# Substitutions in a minibinder against nitrilotriacetate monooxygenase component B

The target was bacterial nitrilotriacetate monooxygenase component B.

Target sequence: MQTPSPVASTRMREVLGHFATGIVVITAAGPAGPVGFTCQSFASLSLDPPLVSFSPARTSSTWPVIRAIGRFGINVLAEDQEPVSAAFARSGTDKFAGIAWRPSANGAPVLDGVCAWLDCTLWNEYDGGDHTIALGHVHDLAADPSRSPLLYHRGSYGIG

Starting minibinder sequence: SREEEEEFLNILEELKEMAEGGGDLDDLINATKLVKLFVAPVSSEIAEKYQKFIEELKAKKAAQ

This is the structural model for those sequences.
């Protein structure tokens, strides 16, 4: 009996990209300055207790640092923040260079200009293959309804 | 606490796996240094394991 061919990663990305998402940046106040990374796998989860989910890649060198901190912000990017999304998706650079931010009550960096932000602690984390599924317990949040969200669709910013 | 120590040992193992999988050495050195700052007040023994791994990463980078 032949083993079926695996679903190729390129086909996964192409097909799944038809599900439009927002873009978030996960941020935390590290001992040597702020850290963060771009994530599109954000979803609401629970109202009681107030939980959200996101899925860090197991290859992320930033996520273990944020896990050690245990407190973080989730920044829902606005449509004019494509450069912010790109900056936090890169490795090996100073991601916060030229990006204004202020601390939340828990000390998490809240990026300037976002549509919404959440202030979280890590609730739990589960195996998800080449990612984990991280749950954030929400302690505070706010939105700016004057800001339209940055969207990601079919591998491009905006609805394509 | 024992829970904190176990978590920091788990994080170290994950960082080692990233290095074995071809992760960016500068990123891994930086991440390991940052986590070590949280480890040091909890366990000097575990902090030493982090420091040894930092030196291993630096040696691996120098050999490239």

All structures and effects on binding described here were computed predictions, not measurements.

## 1. Histidine in place of Leu28

The starting design served as the first template, the best design so far. Histidine replaced its Leu28, a helix 2 residue that only grazed the target's Ser61. This variant was predicted to bind far less strongly, and it could not be placed reliably on the target. So slight a contact did not explain the loss; the leucine may have supported the binder's own fold.

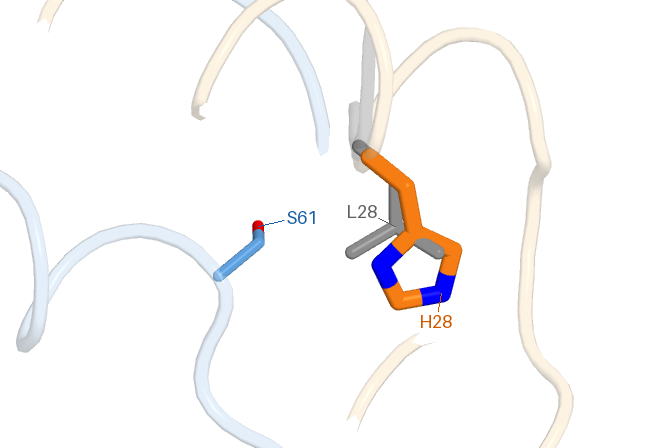
Histidine in place of binder Leu28, near target Ser61, with the old side chain gray, the new one orange and the target blue. Here and below, any dashes link polar atoms that lie close in one sampled model; only those that persist from model to model count as bonds in the text.

## 2. Isoleucine in place of Phe8

Isoleucine replaced Phe8 in helix 1, where the aromatic ring made marginal contact with the target's Ala68. The substitution hurt predicted binding and left the binder's position uncertain. A smaller, β-branched side chain may have filled the space around helix 1 less well, although the contacts alone gave no clear cause.

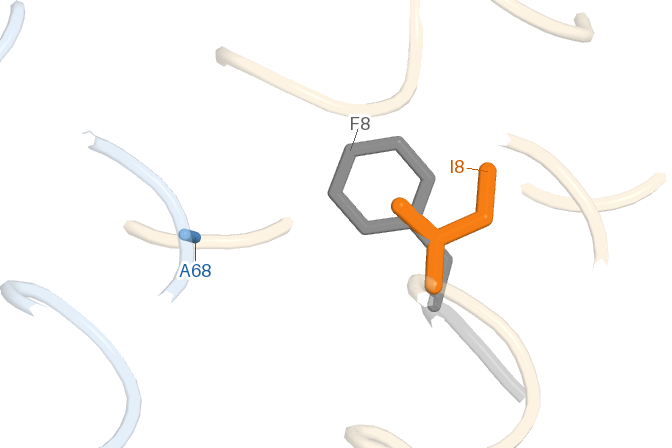
Isoleucine in place of binder Phe8, with target Ala68.

## 3. Methionine in place of Ala31

Methionine replaced Ala31 in helix 2, whose methyl group rested against the target's Ser61. Modelled binding under this substitution was severely impaired, and no dependable arrangement of the complex emerged. Alanine lets a helix lie close to its partner, and there was probably no room for a longer side chain.

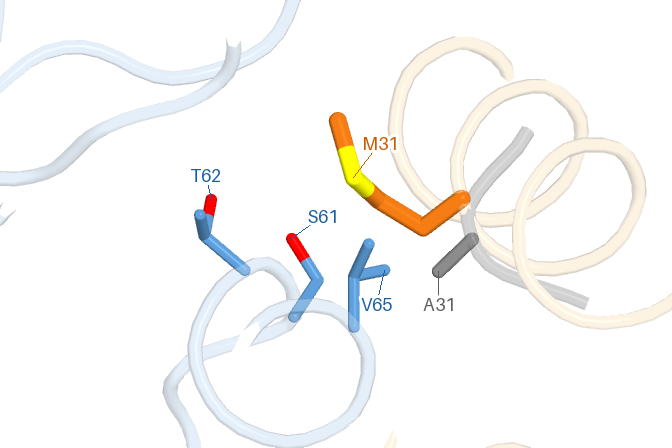
Methionine in place of binder Ala31, with target Ser61, Thr62 and Val65.

## 4. Tryptophan in place of Leu15

Tryptophan replaced Leu15, which reached from helix 1 to the nonpolar ring of the target's Pro64. The computed effect on binding was strongly negative, and the interface was no longer well defined. Both side chains are hydrophobic, so the likely difficulty was the size and rigidity of the indole ring.

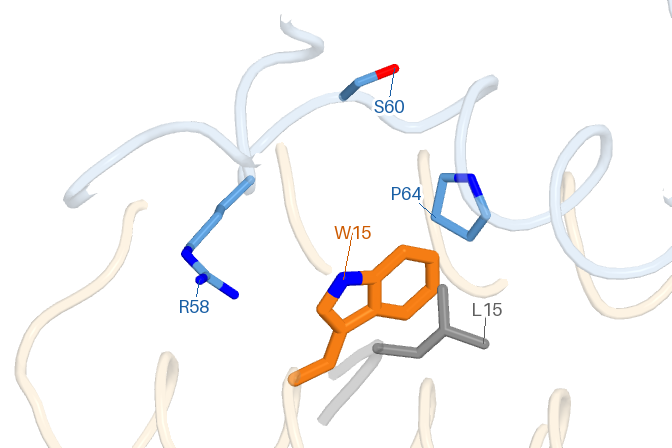
Tryptophan in place of binder Leu15, with target Arg58, Ser60 and Pro64.

## 5. Serine in place of Asp27

Asp27, in helix 2, formed a hydrogen bond to the target's backbone at Gly92. When serine was introduced at this position of the template, predicted binding was weakened. The variant had no convincing placement on the target. Serine can also form hydrogen bonds, but it is shorter and uncharged, and probably could not stand in for the carboxylate.

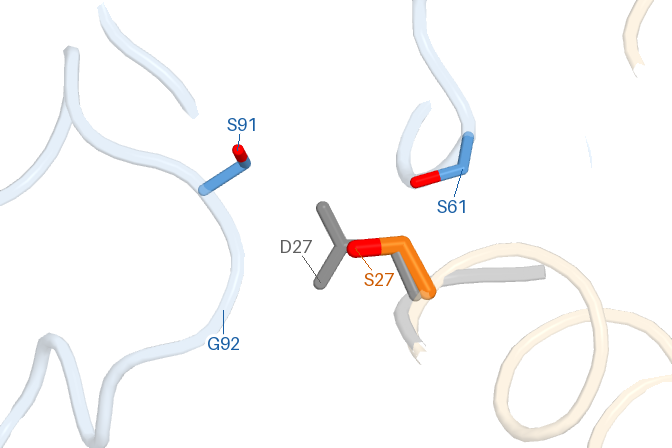
Serine in place of binder Asp27, with target Ser61, Ser91 and Gly92.

## 6. Tyrosine in place of Asp27

Tyrosine replaced the same aspartate, the hydrogen-bonding partner of the target's Gly92. This variant was expected to bind much less strongly, and its contacts could not be assigned with confidence. Like serine, tyrosine removed the carboxylate, and its ring may also have crowded the nearby target loops. The template kept Asp27.

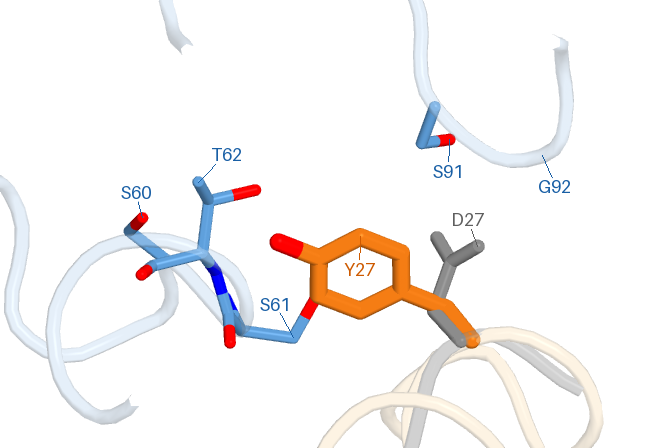
Tyrosine in place of binder Asp27, overlaid on the template's pose, with target Ser60, Ser61, Thr62, Ser91 and Gly92.

## 7. Lysine in place of Glu7

Lysine replaced Glu7 in helix 1, reversing the charge of a residue that formed a salt bridge with the target's Arg67. The substitution greatly helped predicted binding, and the variant became the template.

Lys7 only brushed the target's Arg67 and Ala68, so its contacts did not explain the gain. One possibility is that a positive charge eased repulsion within the glutamate-rich start of helix 1. A salt bridge in a model was evidently no guarantee that a residue suited its position.

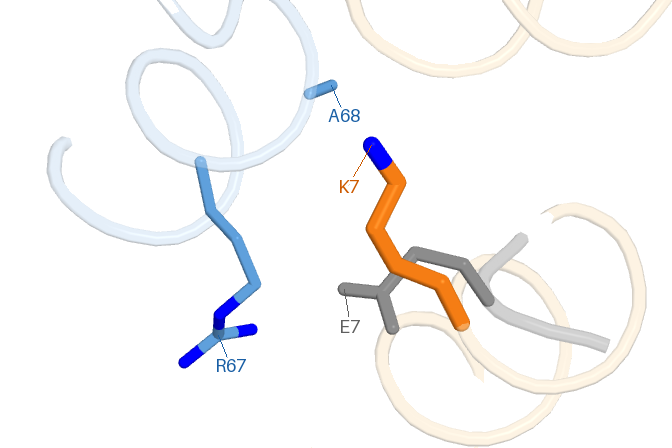
Lysine in place of binder Glu7, with target Arg67 and Ala68.

## 8. Proline in place of Leu28

In the template now carrying Lys7, proline replaced Leu28, which lay just within reach of the target's Ser61. Computed binding was greatly impaired, with no reliable model of the complex. Proline lacks the amide hydrogen needed for helical hydrogen bonding and probably distorted helix 2. As with histidine, the loss of leucine's packing within the binder may also have mattered.

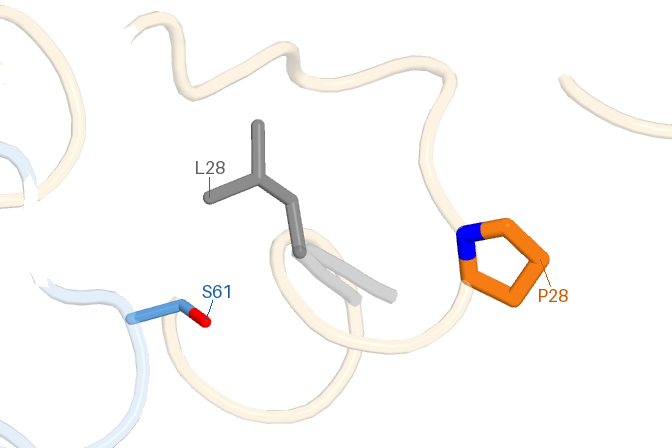
Proline in place of binder Leu28, overlaid on the template's pose, with target Ser61.

## 9. Histidine in place of Met18

Histidine replaced Met18, a helix 1 residue that lay against the target's Thr59, Ser60 and Pro64. The predicted effect on binding was strongly negative. His18 made a hydrogen bond to the target's backbone at Thr59 and contacted Thr59, Ser60 and Ser61, but no longer met Pro64. The new polar bond apparently could not compensate for losing a flexible, nonpolar contact with the proline.

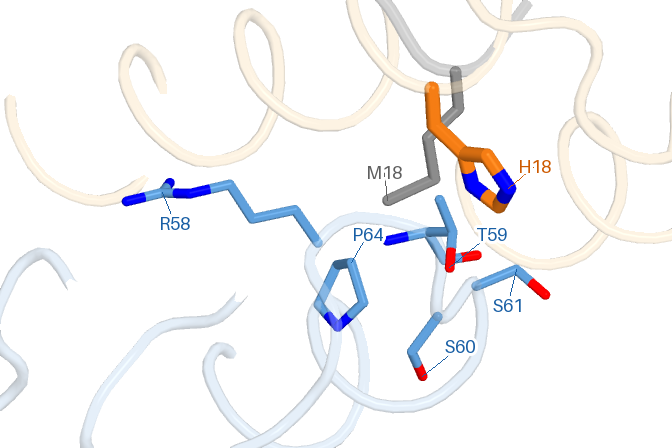
Histidine in place of binder Met18, with target Arg58, Thr59, Ser60, Ser61 and Pro64.

## 10. Alanine in place of Leu37

Leu37, in helix 2, leaned on Pro31 in a target loop. When alanine was introduced here, modelled binding improved, and Ala37 joined Lys7 in the template. The alanine still touched the target's Pro31. A methyl group thus seemed sufficient for this contact, and the reduced bulk may have let the helix settle more comfortably against the loop.

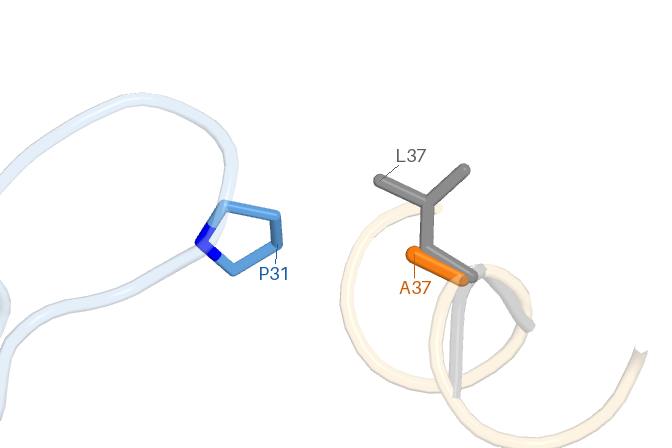
Alanine in place of binder Leu37, with target Pro31.

## 11. Serine in place of Glu14

Serine replaced Glu14 in helix 1, which formed a salt bridge with the target's Arg67. The variant was predicted to bind about as strongly as the template and was not carried forward.

Ser14 scarcely reached the arginine. Elsewhere, the binder's Lys7 gained a hydrogen bond to the backbone of target Ala68, while its Phe8 and Ile11 settled against that alanine. Either these contacts offset the lost salt bridge, or the bridge had contributed little.

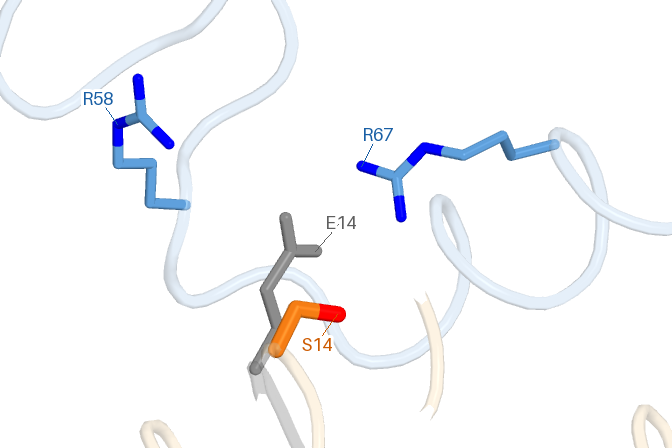
Serine in place of binder Glu14, with target Arg58 and Arg67.

## 12. Tryptophan in place of Phe38

Tryptophan replaced Phe38 in helix 2, which covered a nonpolar patch formed by the target's Pro31, Ala68 and Ile69. The substitution hurt computed binding.

Trp38 kept Pro31 and Ile69 as partners but lost Ala68, and the binder's Met18 parted from target Thr59. The binder's Lys7, Phe8 and Ile11 gained the same contacts as in the preceding variant. The larger ring may have shifted the binder into a poorer overall fit.

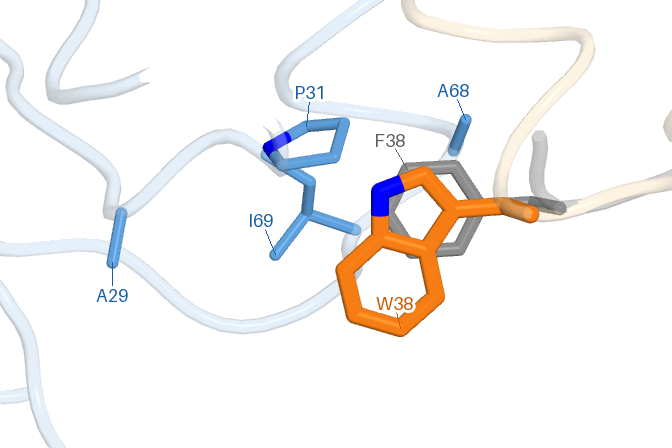
Tryptophan in place of binder Phe38, with target Ala29, Pro31, Ala68 and Ile69.

## 13. Arginine in place of Glu14

Arginine replaced Glu14, the acidic partner of the target's Arg67. Predicted binding under this substitution was severely impaired, and the binder had no well-supported position. Since serine had been tolerated, losing the salt bridge was unlikely to be the whole cause. More plausibly, a long, positive side chain at this position was repelled by the target's arginine.

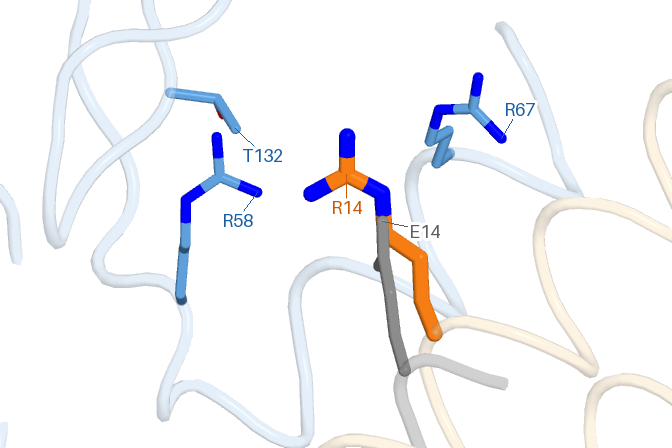
Arginine in place of binder Glu14, with target Arg58, Arg67 and Thr132.

## 14. Glutamate in place of Met18

Glutamate replaced Met18 where it met the target's Thr59, Ser60 and Pro64. The effect on modelled binding was strongly negative, and no trustworthy interface remained. Glutamate approaches methionine in length, but its charge is costly to bury. Together with the histidine variant, this suggested that the site preferred a nonpolar side chain.

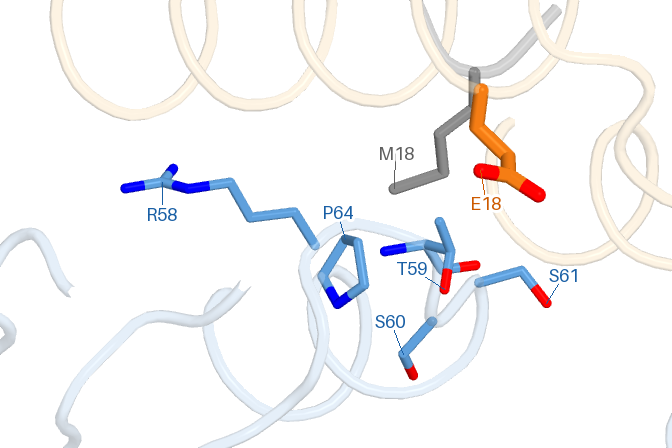
Glutamate in place of binder Met18, with target Arg58, Thr59, Ser60, Ser61 and Pro64.

## 15. Phenylalanine in place of Ala31

The binder's Ala31 still sat against the target's Ser61. When phenylalanine was introduced there, predicted binding was greatly weakened, and the geometry of the complex became uncertain. A rigid ring and a flexible methionine had now both fared badly, which pointed to lack of space as the common cause.

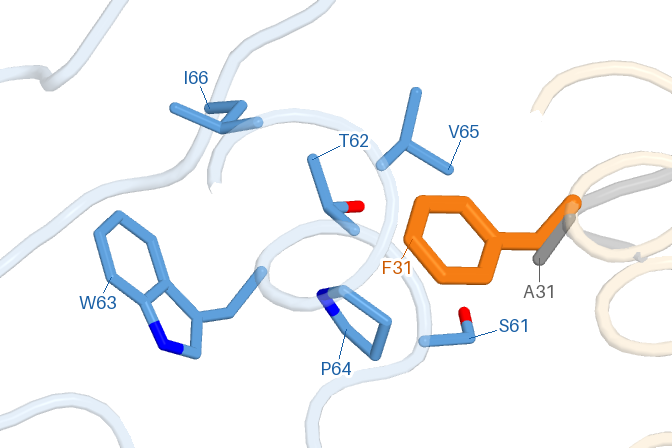
Phenylalanine in place of binder Ala31, overlaid on the template's pose, with target residues Ser61 through Ile66.

## 16. Valine in place of Leu15

Valine replaced Leu15, shortening the side chain that rested on the target's Pro64. This variant was expected to bind about as strongly as the template, which kept its leucine. Val15 only skimmed the proline, while the binder's Ile11 gained contact with target Ala68. The position appeared to tolerate a smaller side chain much more readily than the bulk of tryptophan.

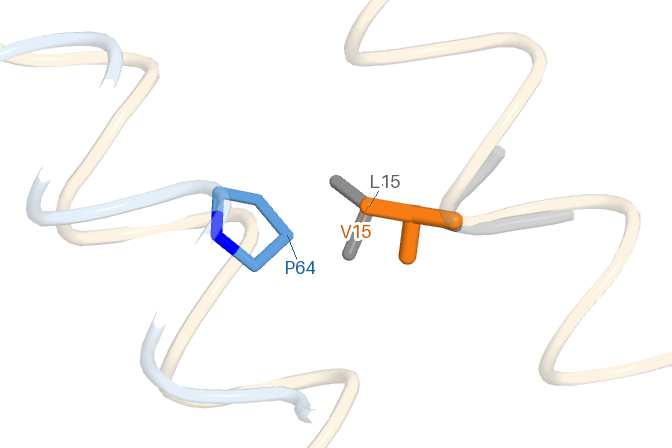
Valine in place of binder Leu15, with target Pro64.

## 17. Leucine in place of Phe38

Leucine replaced Phe38 over the target's Pro31, Ala68 and Ile69. The substitution helped predicted binding, and Leu38 entered the template alongside Lys7 and Ala37.

Leu38 retained all three contacts. In addition, the binder's Lys7 formed a hydrogen bond to the backbone of target Ala68, its Ile11 met the same alanine, and its Met18 reached target Ser61. Leucine, phenylalanine and tryptophan thus ranked in inverse order of size, suggesting that a more compact side chain covered the patch while letting the rest of the binder sit closer.

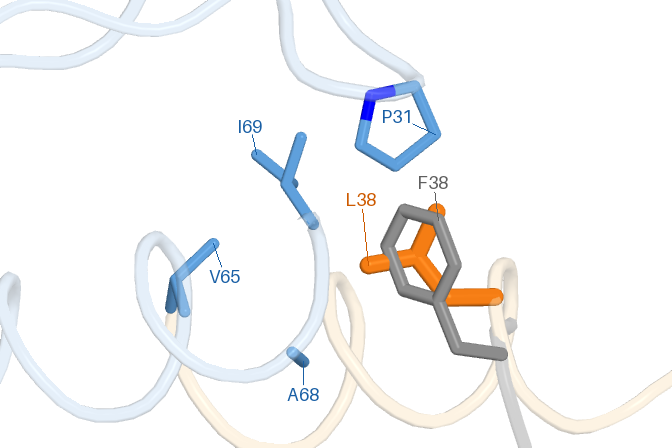
Leucine in place of binder Phe38, with target Pro31, Val65, Ala68 and Ile69.

## 18. Isoleucine in place of Leu15

Isoleucine replaced its isomer Leu15, which remained against the target's Pro64. Computed binding was essentially preserved, and the template was left unchanged. Like valine, Ile15 made only glancing contact with the proline, so a snug fit there seemed dispensable for an aliphatic side chain of moderate size.

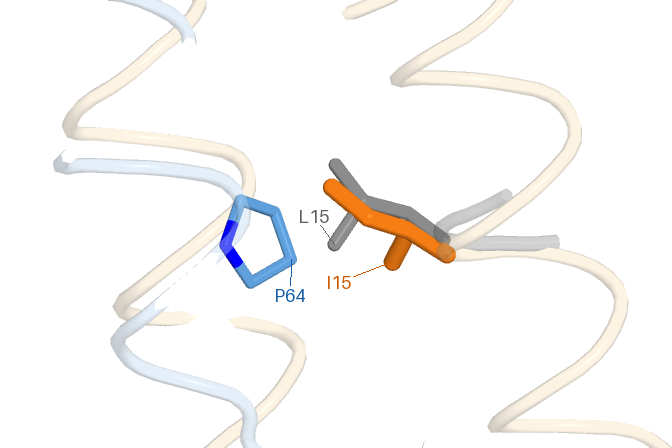
Isoleucine in place of binder Leu15, with target Pro64.

## What the predictions favored

The best design was variant 17, with lysine in place of Glu7, alanine in place of Leu37 and leucine in place of Phe38. Its predicted binding was far better than that of the starting design, and its interface was modelled with confidence.

Final sequence: SREEEEKFLNILEELKEMAEGGGDLDDLINATKLVKALVAPVSSEIAEKYQKFIEELKAKKAAQ

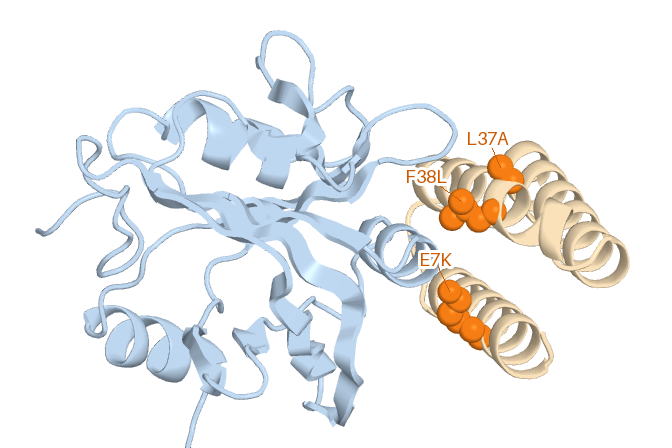
The whole final complex, with the target pale blue, the binder pale orange and the side chains that differ from the start as orange spheres.

The predictions favored a largely nonpolar interface built from modestly sized side chains. On binder helix 2, this meant alanine at position 31 against target Ser61, alanine at 37 against target Pro31, and leucine at 38 over target Pro31, Ala68 and Ile69. On helix 1, it meant methionine at 18 beside the target's Thr59 loop, and leucine, valine or isoleucine at 15 near target Pro64. The binder's Ile11, Leu34 and Val35 completed this surface but were never varied. Its Phe8 and Leu28 were best retained despite their slight contact with the target.

Among the binder's polar positions, the predictions favored aspartate at 27 and lysine over glutamate at 7; in the final model these bonded to the target's backbone at Gly92 and Ala68, respectively. Position 14, facing target Arg67, accepted glutamate or serine. The predictions argued against arginine at 14, histidine or glutamate at 18, histidine or proline at 28, large side chains at 31, and tryptophan at 15 or 38.